Researcher: A lone histidine sits among the lysines and arginines of a helical site on our target, the red algal small ribosomal subunit protein bS20c.

The target sequence is: MSKNLSATKRTQISIRNRFRNRIYKSTIKTLTKKYLASLHNSNYDHALSNLAILYSKIDKAIKRGVIHKNNGSRKKSSLARAMKNALQ

The starting nanobody, numbered sequentially rather than by an antibody scheme, is: QVQLQESGGGLVQAGGSLRLSCAASEHSLLYLQMGWFRQAPGKEREFVAAISLADGSTYYADSVKGRFTISRDNAKRTQYLQMSSLKPEDTAVYYCAASASLDYESDEDDYDYWGQGTQVTVSS

Modeller: Every structure and outcome here is predicted, not measured. Each trial is built on the best design so far and compared with it.

Researcher: Take A54I and D55E in the binder's CDR2. The starting design has no reliable pose, so neither old residue has known contacts. Does the pair make the binder less effective in the model?

Modeller: No, more effective, and both mutations carry forward. I54 rests against the target's S78 and R81, while E55 forms a salt bridge with its R74. Added nonpolar surface and a longer acidic reach may both help.

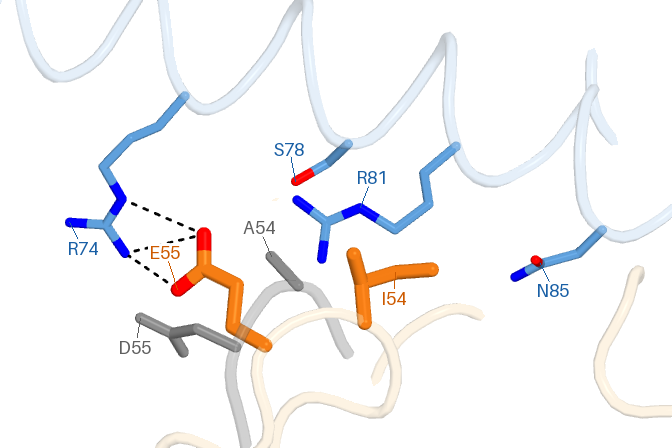
A54I and D55E near target R74, S78 and R81, with the old binder overlaid on the new pose, old side chains gray, new ones orange and target residues blue. Dashes in these pictures mark polar contacts in a single prediction; the discussion ignores those that don't recur across predictions.

Researcher: Next are Y59F in CDR2 and S101Y in CDR3. Y59 has no consistent contact, and S101 lies against the target's K29. Is predicted binding lower or higher?

Modeller: Much lower, with no dependable pose. A tyrosine may crowd the space beside that lysine, but the hydroxyl lost at 59 could also matter.

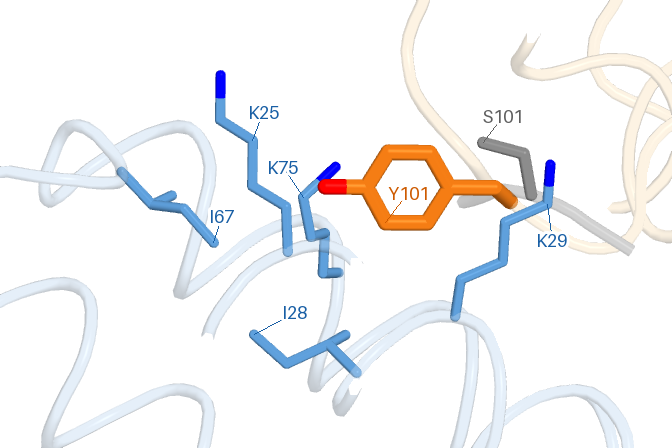
S101Y near target K25, I28 and K29.

Researcher: L30 in CDR1 leans on the target's histidine, H40. True or false: L30S is expected to favor binding.

Modeller: False; it strongly disfavors predicted binding, and the pose becomes uncertain. Small, polar serine probably cannot replace leucine's nonpolar contact with the ring.

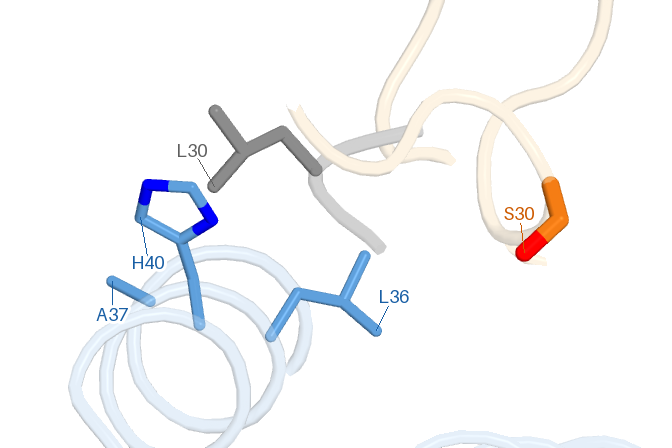
L30S, overlaid on the earlier pose, near target L36, A37 and H40.

Researcher: How does L30A with S101K fare in the prediction? The old residues touch the target's H40 and K29, respectively.

Modeller: Far worse, without a settled pose. Alanine may be too short to reach the histidine, and the added lysine could be repelled by the target's own. Either could be responsible.

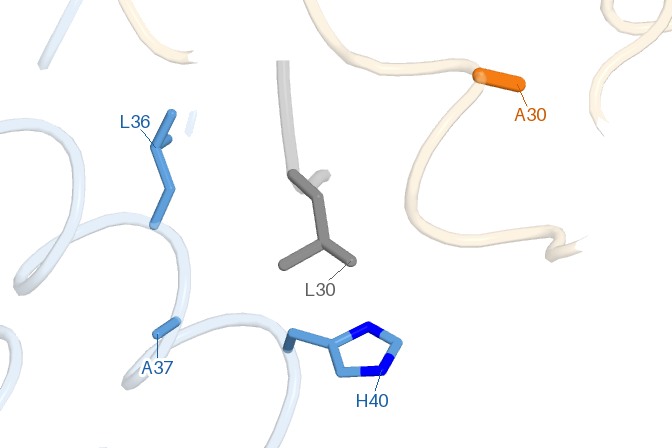
L30A, overlaid on the earlier pose, near target L36, A37 and H40.

Researcher: In CDR1, L29 touches the target's H40 and A86. In CDR3, D110 has a backbone hydrogen bond with the target's K29. Do L29S and D110Y improve modelled binding?

Modeller: Yes, it improves, and both are kept. S29 hydrogen bonds to H40, while Y110 retains the backbone bond and lies against the target's K25. The binder's L102 gains contact with target T32, and S101 leaves the target's K29. A polar partner may suit the histidine here, though neither mutation can be credited separately.

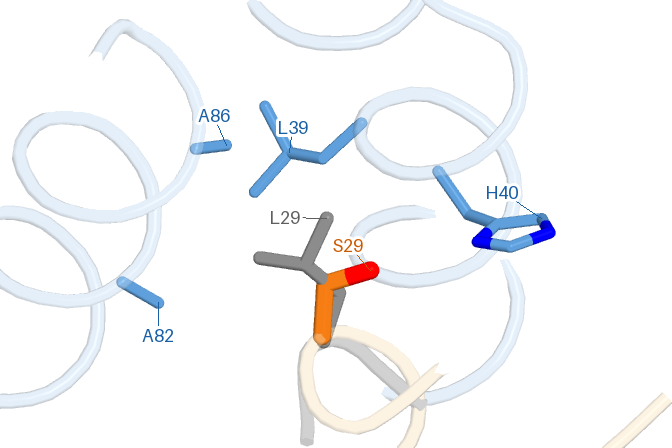
L29S near target L39, H40 and A86.

Researcher: The binder's I54 contacts the target's S78 and R81, with a backbone hydrogen bond to the latter. E105 in CDR3 pairs with target K25. True or false: I54V with E105A strengthens predicted binding.

Modeller: False; it gets much weaker, and no reliable pose emerges. Valine offers less packing surface and alanine cannot form a salt bridge, so either loss might explain it.

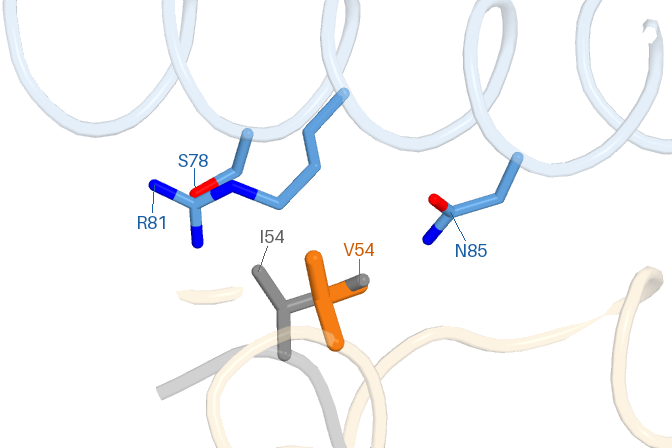
I54V near target S78, R81 and N85.

Researcher: L32 in CDR1 sits against the target's L36. Is L32E predicted to make the binder less effective?

Modeller: Yes, far less, and the model cannot place it with confidence. Although the target is basic overall, this spot is hydrophobic, and burying a carboxylate against leucine is probably costly.

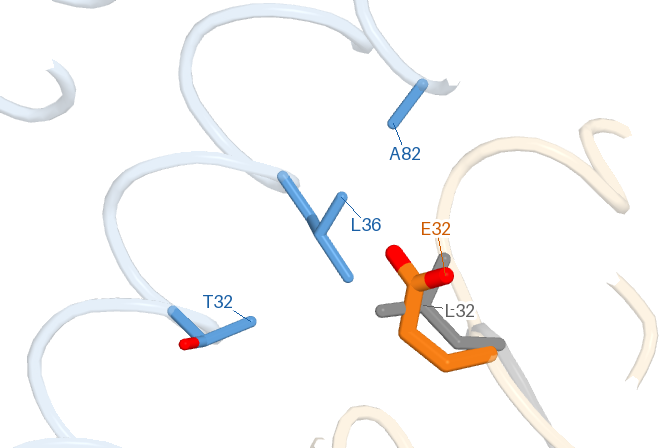
L32E, overlaid on the earlier pose, near target T32, L36 and A82.

Researcher: In CDR3, L102 nestles among the target's T32, K75 and L79, and D103 forms a salt bridge with K75. Is computed binding lower or higher after L102N and D103E?

Modeller: Much lower, despite new polar contacts. N102 hydrogen bonds to S78 and, through backbone, to R74. E103 keeps the K75 bridge and adds backbone bonds with N71 and R74. The binder's Y59 and E105 also engage R74, and Y104 meets target I67. But E105 loses K25, and Y110 loses its backbone bond. The loop appears to shift, and its new contacts may not repay those losses and the missing leucine packing.

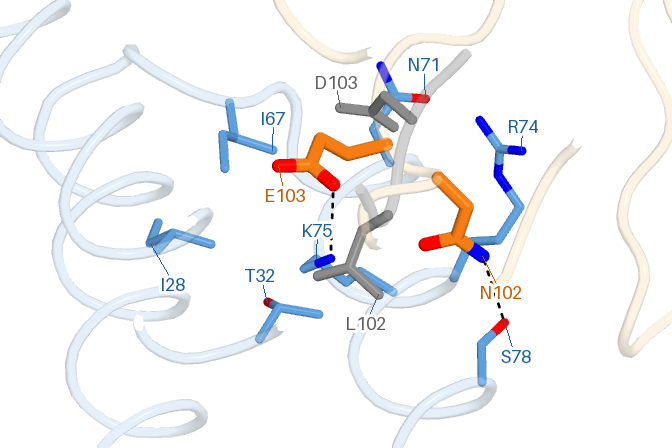
L102N and D103E near target T32, N71, R74, K75 and S78.

Researcher: Now L30I accompanies L102N. The first leucine touches the target's H40, the second its T32, K75 and L79. True or false: the model favors this pair for binding.

Modeller: False; it strongly disfavors it and finds no convincing pose. Both trials with N102 fare badly, suggesting that this spot wants a nonpolar side chain. Neither isolates it, however, and isoleucine's different branching may also fit poorly.

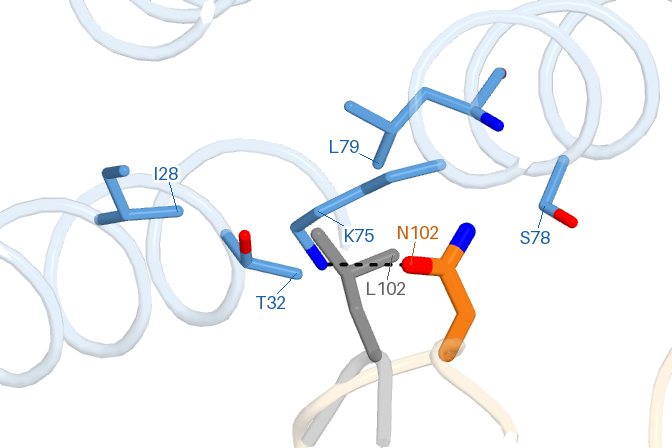
L102N near target T32, K75 and L79.

Researcher: How does L30R alone fare in the model, replacing that leucine against the target's H40?

Modeller: It fares worse. R30 still lies against H40, and Y110 gains packing on the target's K29, but L102 loses T32. Arginine's long stem may partly substitute for leucine, while its charge is probably unwelcome on a basic target.

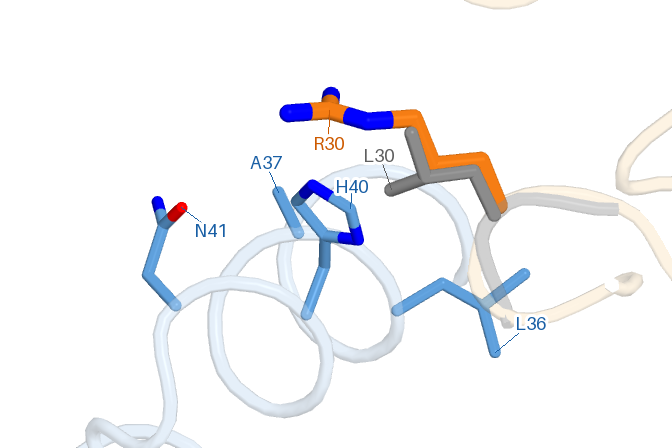
L30R near target L36, A37, H40 and N41.

Researcher: D112 in CDR3 forms salt bridges with the target's K29 and K33 and also packs against K33. Does D112Y improve predicted binding?

Modeller: No, it declines sharply, leaving no trustworthy pose. Tyrosine cannot balance the charges of two lysines, which is the likely cost.

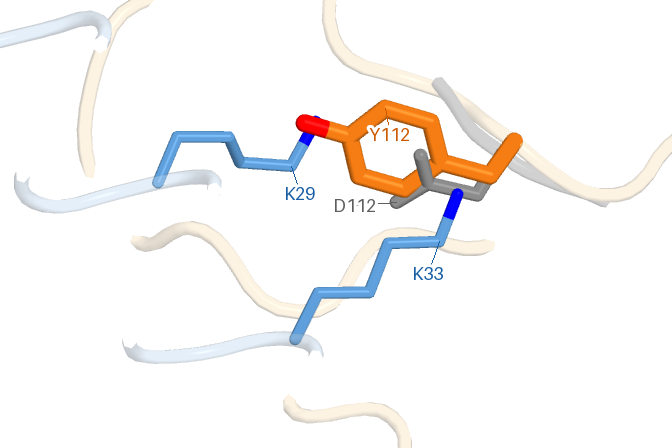
D112Y, overlaid on the earlier pose, near target K29 and K33.

Researcher: Also in CDR3, S99 only grazes the target's K29, and Y104 has no lasting contact. True or false: S99T with Y104L strengthens modelled binding.

Modeller: True, it improves, and both carry forward. T99 still just brushes that lysine, and L104 makes no consistent contact, so the contacts do not explain the gain.

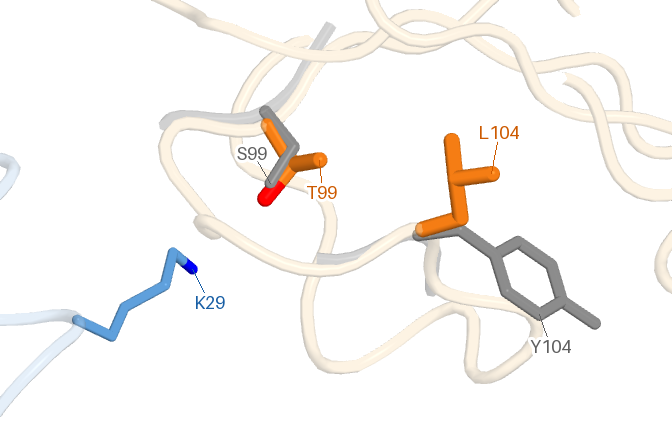
S99T and Y104L, with target K29.

Researcher: In CDR1, S29 hydrogen bonds to the target's H40, and Y31 skims its L36. Are S29H and Y31N expected to make the binder less effective?

Modeller: Yes, much less. H29 keeps the hydrogen bond and adds packing on H40, while N31 has no stable contact. The binder's L30 and L102 gain target L36 and I28, respectively, but E55 and D112 lose their packing on R74 and K33. Those distant changes suggest the binder sits differently, though either mutation could cause that.

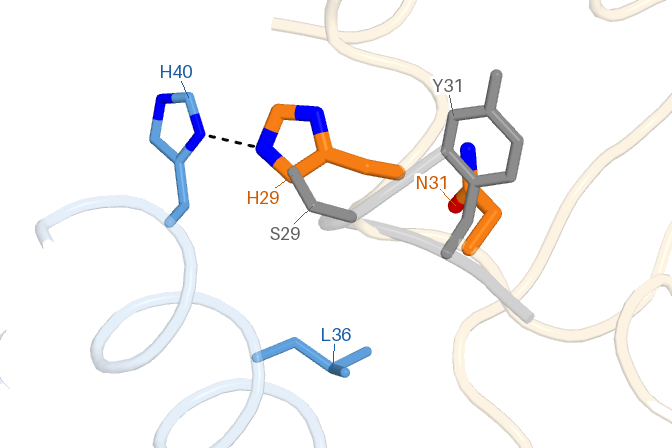
S29H and Y31N near target L36 and H40.

Researcher: D112Y comes up again, now with T99 and L104 present. The aspartate still bridges the target's K29 and K33. Is predicted binding lower or higher?

Modeller: Far lower, again without a reliable pose. The same result in two backgrounds supports the inference that this lysine pair wants an acid.

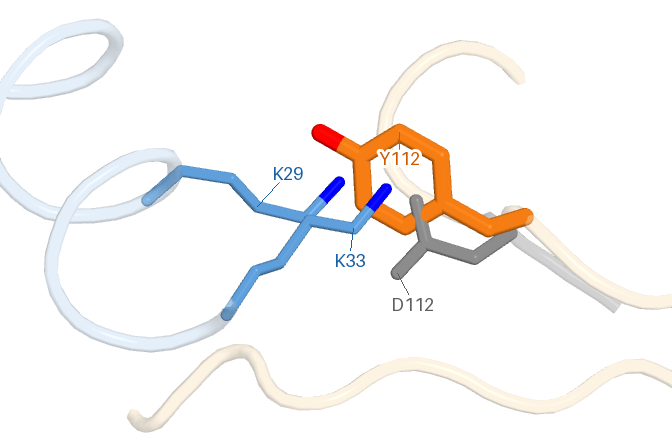
D112Y, overlaid on the preceding best design's pose, near target K29 and K33.

Researcher: Y110 in CDR3 rests on the target's K25 and has a backbone hydrogen bond with its K29. True or false: Y110D, restoring the original residue, is predicted to favor binding.

Modeller: True, and it is kept. D110 retains the backbone bond and forms a salt bridge with K25. The binder's H27 gains contact with H40, while D112 loses its packing on K33. Charge pairing seems to suit K25 better than an aromatic ring does. This also hints that L29S drove the earlier joint gain, although the background has changed.

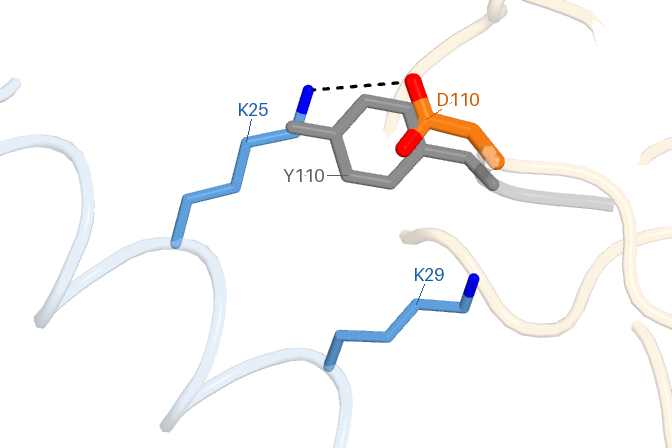
Y110D near target K25 and K29.

Researcher: In CDR1, L30 now touches the target's A37 and H40, and L32 touches its L36. How does L30G with L32Y fare in the prediction?

Modeller: Far worse, with no dependable pose. Glycine removes a packing side chain and may loosen the loop, while tyrosine may be too bulky beside L36. Their effects cannot be separated.

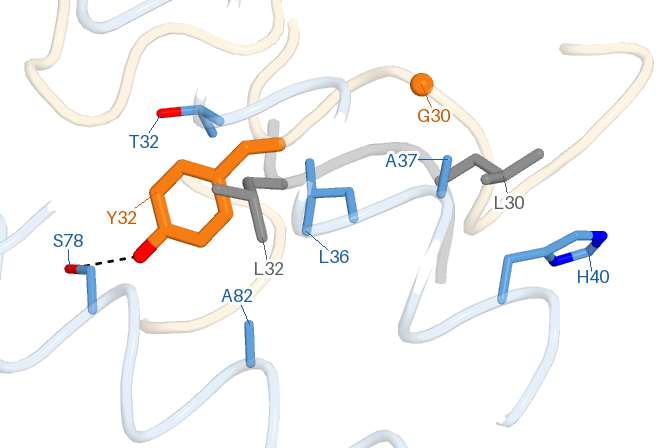
L30G and L32Y near target T32, L36, A37 and H40.

Researcher: Which design is best overall?

Modeller: The one carrying L29S, A54I, D55E, S99T and Y104L, with D110 restored. Its predicted binding is far better than the starting design's, and its interface is modelled with confidence.

Its sequence is: QVQLQESGGGLVQAGGSLRLSCAASEHSSLYLQMGWFRQAPGKEREFVAAISLIEGSTYYADSVKGRFTISRDNAKRTQYLQMSSLKPEDTAVYYCAATASLDLESDEDDYDYWGQGTQVTVSS

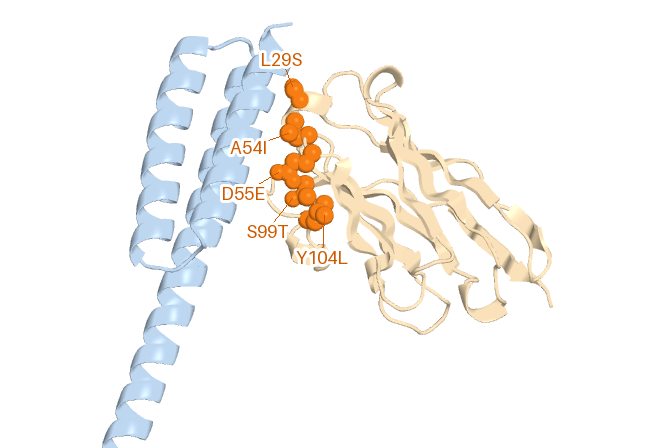
The whole final complex, with the target pale blue, the binder pale orange and side chains that differ from the start as orange spheres.

Researcher: What does this target want from a binder?

Modeller: The predictions favor acids facing its basic residues, with well-fitted aliphatic side chains between them. In CDR3, E105 and D110 pair with the target's K25, D112 with K29 and K33, and D103 with R74 and K75. In CDR2, E55 also pairs with R74.

For packing, they favor binder L30 against target A37 and H40, L32 against L36, I54 against S78 and R81, and L102 among T32, K75 and L79. Beside the histidine, small, polar S29 supplies a hydrogen bond. The evidence is clearest for L30, L32, D110 and D112, each changed on its own.

The predictions argue against shrinking L30 or making it basic, putting an acid against the target's L36, and trading the lysine-facing aspartates for tyrosine. They also warn against accepting new polar contacts at the expense of established packing and salt bridges.